Side-chain swaps in a minibinder against a viral tail protein

The target is a tail protein from a viral metagenome.

Target sequence: MAIRPKKFDRGKVMSLGISASATLTKFNICYMDSGYLSAGAGGENEAEYVCLETVTDATAVDGSTKALVLPIDGTIVFEMLTGTTPVQATHVGNDYDLADAASIDLTATTDKVFHIDRIVNATDKLVEGRFNKPAIA

Starting minibinder sequence: SLSYKETEKVIKKNWPIIADALDKYFGLDKKKLSLSDSRDLRIAIAFHDLLAEDIRKEGDDEKFAAIVNA

Structure prediction before any mutation:
Amino acid sequence: MAIRPKKFDRGKVMSLGISASATLTKFNICYMDSGYLSAGAGGENEAEYVCLETVTDATAVDGSTKALVLPIDGTIVFEMLTGTTPVQATHVGNDYDLADAASIDLTATTDKVFHIDRIVNATDKLVEGRFNKPAIA
Amino acid sequence: SLSYKETEKVIKKNWPIIADALDKYFGLDKKKLSLSDSRDLRIAIAFHDLLAEDIRKEGDDEKFAAIVNA
Repeated sequence: MAIRPKKFDRGKVMSLGISASATLTKFNICYMDSGYLSAGAGGENEAEYVCLETVTDATAVDGSTKALVLPIDGTIVFEMLTGTTPVQATHVGNDYDLADAASIDLTATTDKVFHIDRIVNATDKLVEGRFNKPAIA
Repeated sequence: SLSYKETEKVIKKNWPIIADALDKYFGLDKKKLSLSDSRDLRIAIAFHDLLAEDIRKEGDDEKFAAIVNA
């Protein structure tokens, strides 16, 4: 399962240090934990970046391994899996929680992390939208 | 799947296809992309598998073969 970044400025791509012994998964969310990147699991405060590289830090030293990331700044468009079938009149234009590090839960509206702009393919359970939280540098 | 070095080789060999796909599928202005920019090369490497998937879905077998074979 992967987040597909769409319609972004290449200048927003960053190379940031990862936490000691962390593993980041390509096209999953990640977040800063005490100054270094940790893998996200779908929590509302974990959607700070999308990791562009699968990396594992083998050094056990904070920041020695770096990963390319794309900041979640509210302007970058993403394609996301919804787990269940999206419906135009019900879901488009509304905000939902993440189900995990790479997908949306259409039944959950507590955190309202992701805004759905359109359905890409309802049968494939694909939507397009943007995260509501701006990037924090 | 291709190794990092194999992917880099394919990208360099097929840059017009790669840059066009990055522009078409991800909105990266191809006129601003350059192989001499190490960040642009790393971005192309990172997105290579998504580019291949999108090209395959559009049925362009020649472009697909060009970017998945070292």

Every structure described here is predicted, and every verdict on binding is computed from those structures rather than measured.

What happens when Asp40→Tyr is made in helix 2 of the starting binder, which serves as the first parent sequence?

Result: The mutant ranks worse and is set aside. Binder Asp40 lies against target Arg10 and forms a salt bridge with it. With tyrosine there, the binder cannot be placed on the target with confidence, so its new contacts are unknown. A likely cause is the exchange of a small, negatively charged partner for a bulky neutral ring.

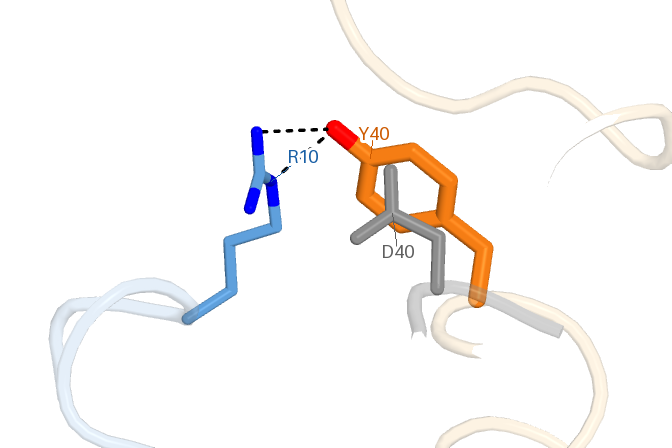
Binder Asp40→Tyr beside target Arg10, with the old side chain in gray, the new one in orange and the target's residues in blue. Each close-up shows one of several predicted models, with close polar atoms joined by dashes; some don't hold up in repeat predictions, and the text doesn't count them.

How does the binder fare with Leu50→Val, farther along helix 2?

Result: Predicted binding is about the same, and the parent sequence keeps leucine. Leu50 touches target Arg4 and Phe27, whereas the shorter valine reaches only Phe27. The salt bridge from binder Glu53 to target Arg4 also disappears, which suggests that these particular Arg4 contacts add little.

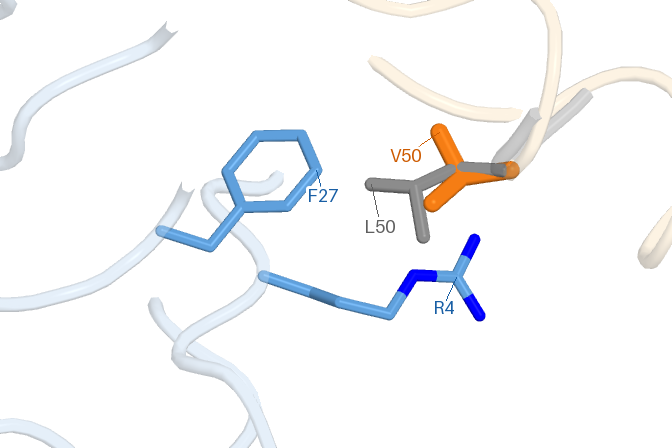
Binder Leu50→Val, shown with target Arg4 and Phe27.

What is the effect of Phe47→Leu, which replaces an aromatic ring in the binder's helix 2 with an aliphatic side chain?

Result: The mutant ranks far better and becomes the parent sequence. Phe47 lies against target Pro5, Phe8, Phe27 and Leu52, and leucine keeps just the Phe8 and Phe27 contacts. Elsewhere, binder Phe26 shifts its packing from target Lys6 to Phe8, while binder Leu33 eases off target Arg10 and binder Arg39 stops packing against target Val13. Leucine may fit this hydrophobic patch more comfortably and let its neighbors settle, since the gain comes even though it touches less of the target.

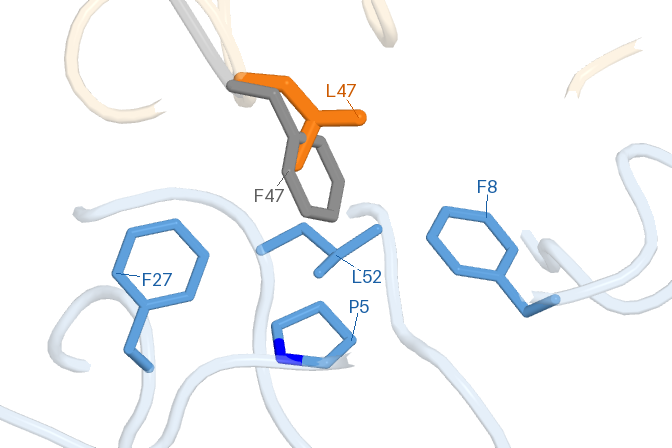
Binder Phe47→Leu among target Pro5, Phe8, Phe27 and Leu52.

What follows from Lys24→Gln, which removes a positive charge from the binder's helix 1?

Result: The swap is predicted to be harmless but brings no clear gain, so it is not kept. Lys24 only grazes target Lys7, while glutamine makes a hydrogen bond to that residue involving the backbone. Binder Phe26 meanwhile loses its contact with target Arg4. These changes may cancel, or each may be too small to matter.

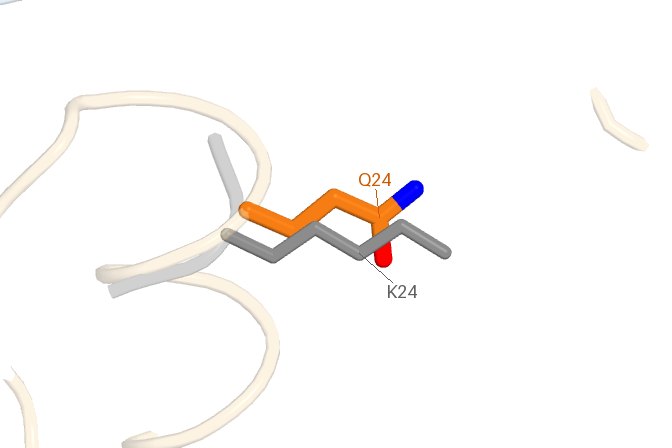
Binder Lys24→Gln, with no target residue close enough to be drawn.

How does Leu33→Trp, in the loop between the binder's first two helices, compare with the parent sequence?

Result: The modelled interaction gets weaker, and Leu33 stays. Leucine brushes target Arg10, whereas tryptophan rests against it, and binder Lys32 gains a backbone hydrogen bond to the same arginine. However, binder Asp37 loses its salt bridge to Arg10. That charge pair is plausibly worth more than the contacts that replace it.

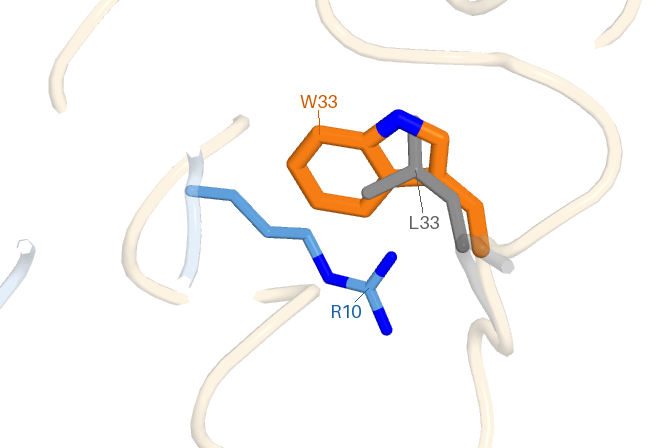
Binder Leu33→Trp next to target Arg10.

What does Phe26→Glu do at the end of the binder's helix 1?

Result: Predicted binding is far weaker, and the mutant is dropped. In the parent sequence, Phe26 nestles against target Arg4, Pro5 and Phe8, and its backbone hydrogen-bonds to that of Phe8. The glutamate mutant has no reliably predicted position on the target. Although the target's nearby basic residues might seem to invite an acid, this site appears to need a hydrophobic side chain.

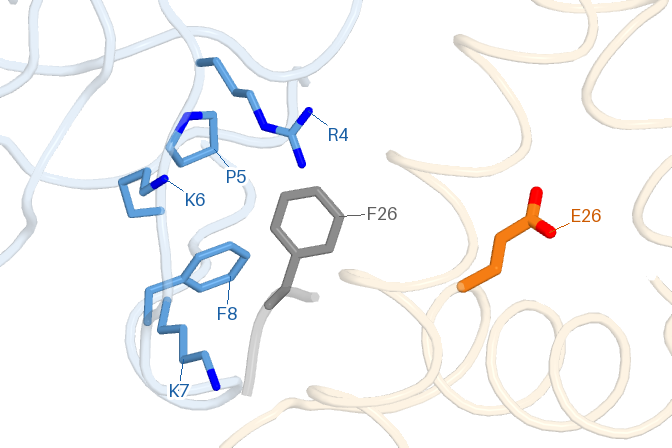
Binder Phe26→Glu, with the mutant laid onto the parent sequence's pose beside target Arg4, Pro5, Lys6, Lys7 and Phe8.

Where does a mutant carrying Arg39→Ile, near the start of the binder's helix 2, rank?

Result: It ranks better, and Ile39 joins Leu47 in the parent sequence. Arg39 donates a hydrogen bond to the backbone of target Val13. Isoleucine gives that up and sits against target Arg10 and Leu68. Binder Ile43 also gains contact with Arg10, while binder Phe26 loses contact with target Arg4. The benefit may come from nonpolar packing, from removing a positive charge beside Arg10, or from both.

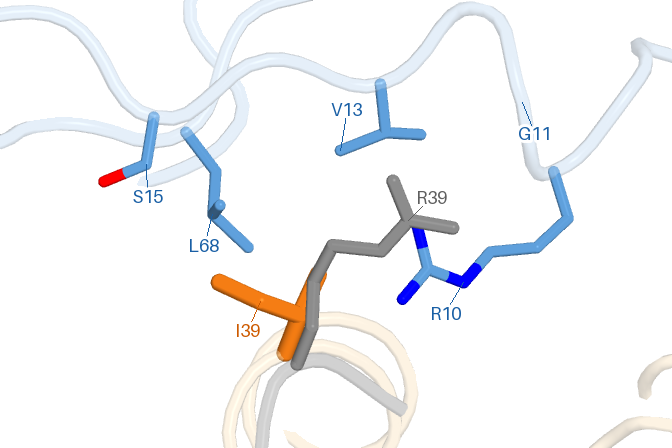
Binder Arg39→Ile with target Arg10, Gly11, Val13, Ser15 and Leu68.

One helical turn along the binder, what comes of Ile43→Tyr?

Result: The swap is predicted to be very harmful and is not adopted. Ile43 contacts target Arg10 and Val13. Tyrosine keeps those contacts and adds a hydrogen bond to Arg10, but binder Ile39 loses its packing against target Arg10 and Leu68. The larger ring probably props this part of the helix away from the surface, a cost the new hydrogen bond does not seem to repay.

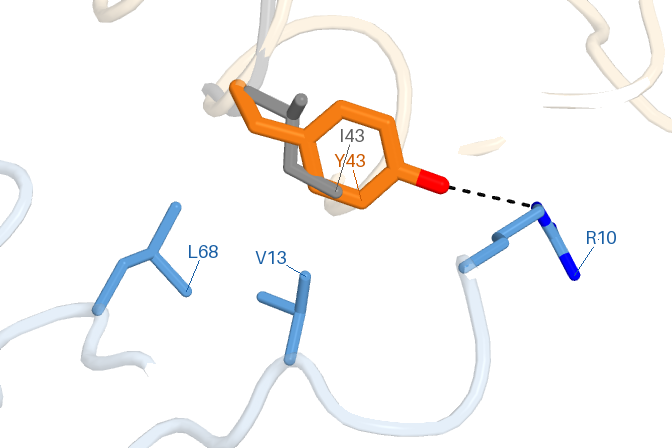
Binder Ile43→Tyr near target Arg10, Val13 and Leu68.

How does the prediction respond to Ala66→Val in the binder's helix 3?

Result: The modelled interaction is essentially unchanged, and the parent sequence stands. Neither alanine nor valine makes a consistent contact with the target, so the added nonpolar bulk seems to have nothing there to engage.

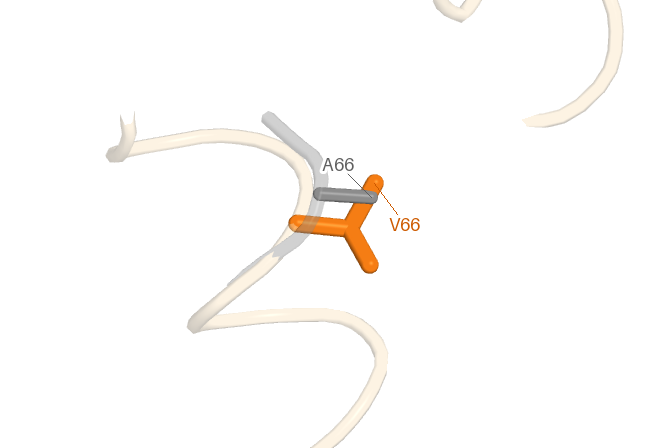
Binder Ala66→Val, with no target residue within drawing range.

What about Ala65→Pro, at the neighboring binder position?

Result: This mutant ranks about the same and is not carried forward. Neither residue holds a contact with the target, although binder Phe26 loses its packing against target Pro5 and binder Arg42 loses a hydrogen bond to target Ser15. Proline often disturbs a helix, but any disturbance here appears to matter little to predicted binding.

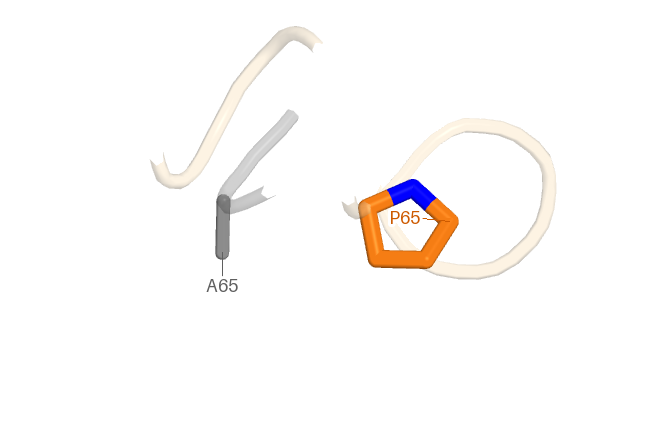
Binder Ala65→Pro, with the old binder laid onto the new pose and no target residue near enough to draw.

What is predicted for Thr7→Ala in the binder's helix 1?

Result: The swap is predicted to be harmless, with no real gain, so threonine remains. Binder position 7 has no lasting contact with the target in either form. A contact between binder Leu50 and target Met1 disappears, apparently at little cost.

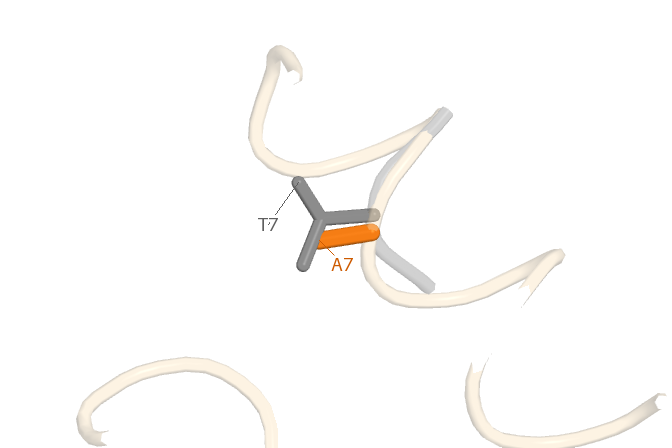
Binder Thr7→Ala, with no target residue close enough to appear.

How does Asp23→Glu, which lengthens an acidic side chain in the binder's helix 1, turn out?

Result: Predicted binding hardly changes, and the parent sequence is retained. Aspartate makes no regular contact with the target, and glutamate only skims target Lys7, with no salt bridge. Binder Leu50 again loses target Met1. Merely bringing opposite charges near each other seems insufficient to help here.

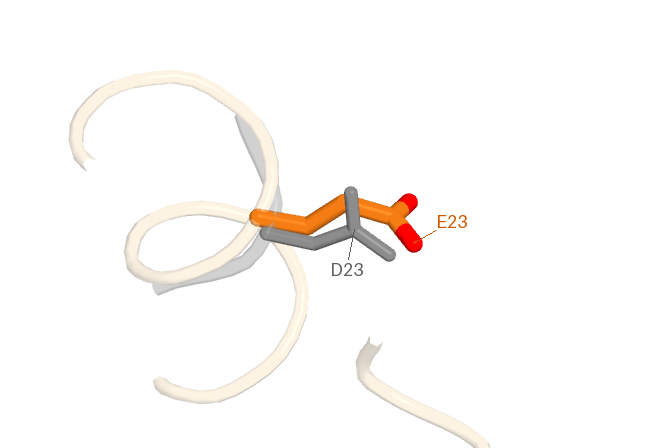
Binder Asp23→Glu, with no target residue near enough to show.

What happens with Arg42→Leu in the binder's helix 2?

Result: The modelled interaction gets far weaker, so arginine stays. Arg42 forms a salt bridge with target Glu53, hydrogen-bonds to target Ser15 and lies along target Leu68. With leucine, no trustworthy arrangement of the complex emerges. Leucine could offer nonpolar contact but neither polar interaction. Because the Ala65→Pro mutant loses the Ser15 bond at little cost, the salt bridge is probably the more important loss.

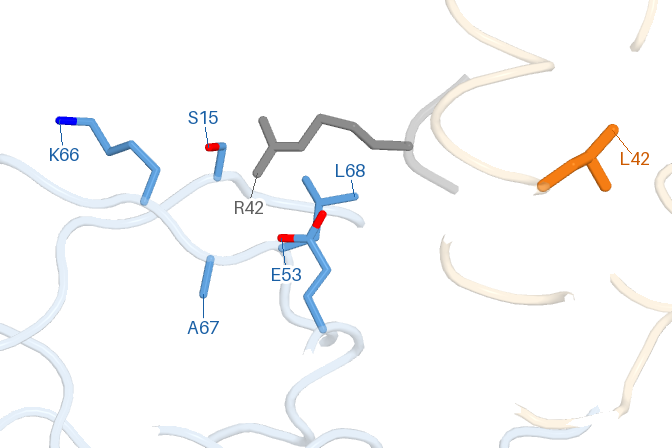
Binder Arg42→Leu, with the mutant laid onto the parent sequence's pose beside target Ser15, Glu53, Lys66, Ala67 and Leu68.

How does Leu28→Gln fare in the loop after the binder's helix 1?

Result: It ranks far worse and is discarded. Leu28 is tucked against target Phe8 and Arg10, while glutamine makes only glancing contact with target Asp9. Binder Phe26 loses its packing against target Pro5 and its backbone hydrogen bond with Phe8, and binder Arg42 loses its bond to target Ser15. Binder Phe26 and Leu33 now lean on Arg10. This rearrangement suggests that the nonpolar leucine anchors the loop in a way a polar amide cannot.

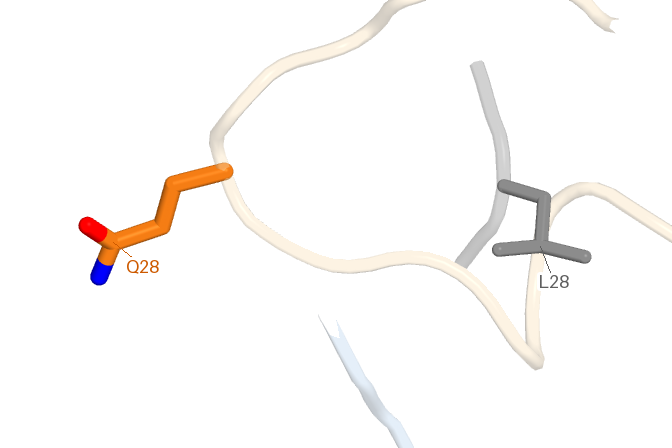
Binder Leu28→Gln, with the old binder laid onto the new pose and no target residue close enough to draw.

What is the outcome of Phe26→Pro in the binder?

Result: Predicted binding is much weaker, and Phe26 is kept. Phenylalanine contacts target Pro5 and Phe8 and pairs its backbone with Phe8, whereas proline has only a backbone hydrogen bond with target Lys7. Binder Gly27 and Asp29 take up backbone bonds with Phe8, and binder Lys31 meets target Arg10. In helix 2, binder Arg42, Leu47 and Leu50 lose their links to target Ser15, Phe27 and Met1, respectively. Together with the glutamate mutant, this points to a need for a large hydrophobic side chain, though proline's constrained backbone may also contribute.

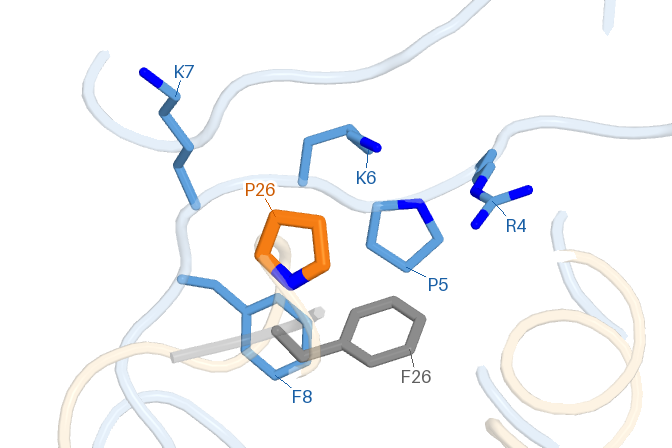
Binder Phe26→Pro alongside target Arg4, Pro5, Lys6, Lys7 and Phe8.

What does the binder loop swap Leu28→Arg do?

Result: It is predicted to be very harmful, leaving the parent sequence as it is. Leucine's contacts with target Phe8 and Arg10 vanish, and arginine finds no stable partner on the target. Binder Phe26 moves from target Pro5 to Arg10, its backbone bond with Phe8 passes to binder Tyr25, and binder Leu50 picks up Pro5. Repulsion from Arg10 may play a part, but neutral glutamine also ranks far worse, so loss of the hydrophobic anchor is the simpler explanation.

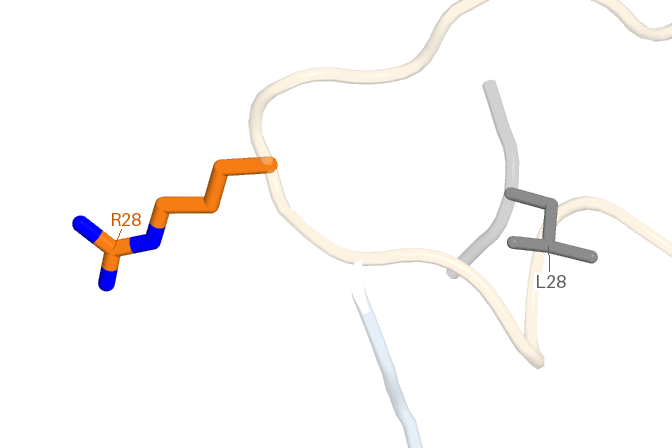
Binder Leu28→Arg, with the old binder laid onto the new pose and no target residue within drawing range.

How does Gly27→Trp, in the same binder loop, compare with the parent sequence?

Result: The mutant ranks worse and is not kept. Glycine lightly touches target Lys7 and Phe8, while tryptophan presses against Lys7. Binder Phe26 gains contact with target Lys6, but binder Arg42 loses its bond to target Ser15 and binder Leu50 leaves target Met1. Each of those losses is tolerated in other mutants, so the contacts do not clearly explain the outcome. Glycine may allow a backbone turn that tryptophan adopts less easily.

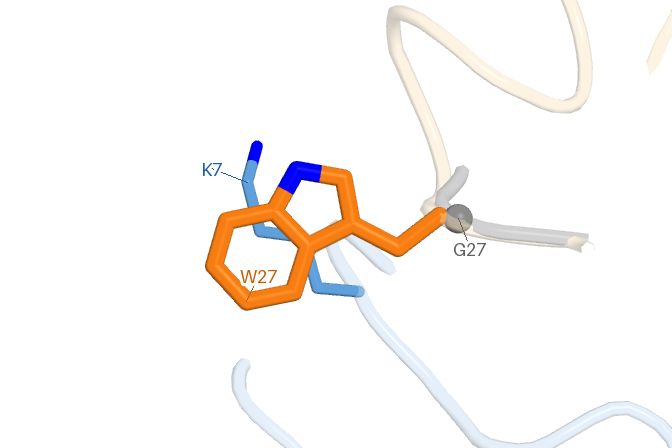
Binder Gly27→Trp beside target Lys7.

The best design overall carries Arg39→Ile + Phe47→Leu. It ranks far better than the starting binder, and its interface is predicted with confidence.

Final sequence: SLSYKETEKVIKKNWPIIADALDKYFGLDKKKLSLSDSIDLRIAIALHDLLAEDIRKEGDDEKFAAIVNA

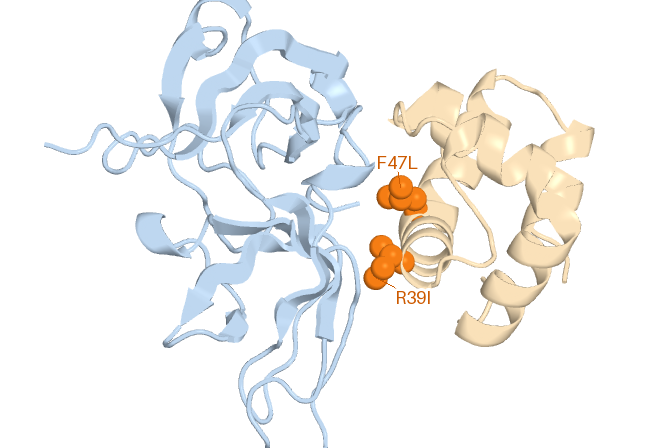
The whole final complex, with the target in pale blue, the binder in pale orange and the changed side chains, Ile39 and Leu47, as orange spheres.

Against this target, the predictions favor well-fitted hydrophobic side chains flanked by charge pairs. Binder Phe26 covers target Pro5 and Phe8 and pairs with the Phe8 backbone, while binder Leu28 supplies nonpolar contact with target Phe8 and Arg10. Along helix 2, medium-sized aliphatic residues are favored: Ile39 against target Arg10 and Leu68, Ile43 against target Arg10 and Val13, and Leu47 against target Phe8 and Phe27. Binder Ala46 touches target Leu52 and makes a backbone hydrogen bond to target Lys26. Binder Leu50 meets target Met1, Arg4 and Phe27, though valine is tolerated there in the starting binder.

Among charged residues, the predictions favor keeping binder Arg42 opposite target Glu53, and binder Asp37 and Asp40 around target Arg10. Binder Asp54 also pairs with target Arg4, although no swap tests its value. The changes to avoid are aromatic bulk at binder positions 27, 33, 40, 43 and 47, polar or charged replacements for Leu28, glutamate or proline in place of Phe26, and loss of the arginine at position 42. The swaps tried at binder positions 7, 23, 24, 65 and 66, at the edge of the interface or away from it, leave predicted binding about the same.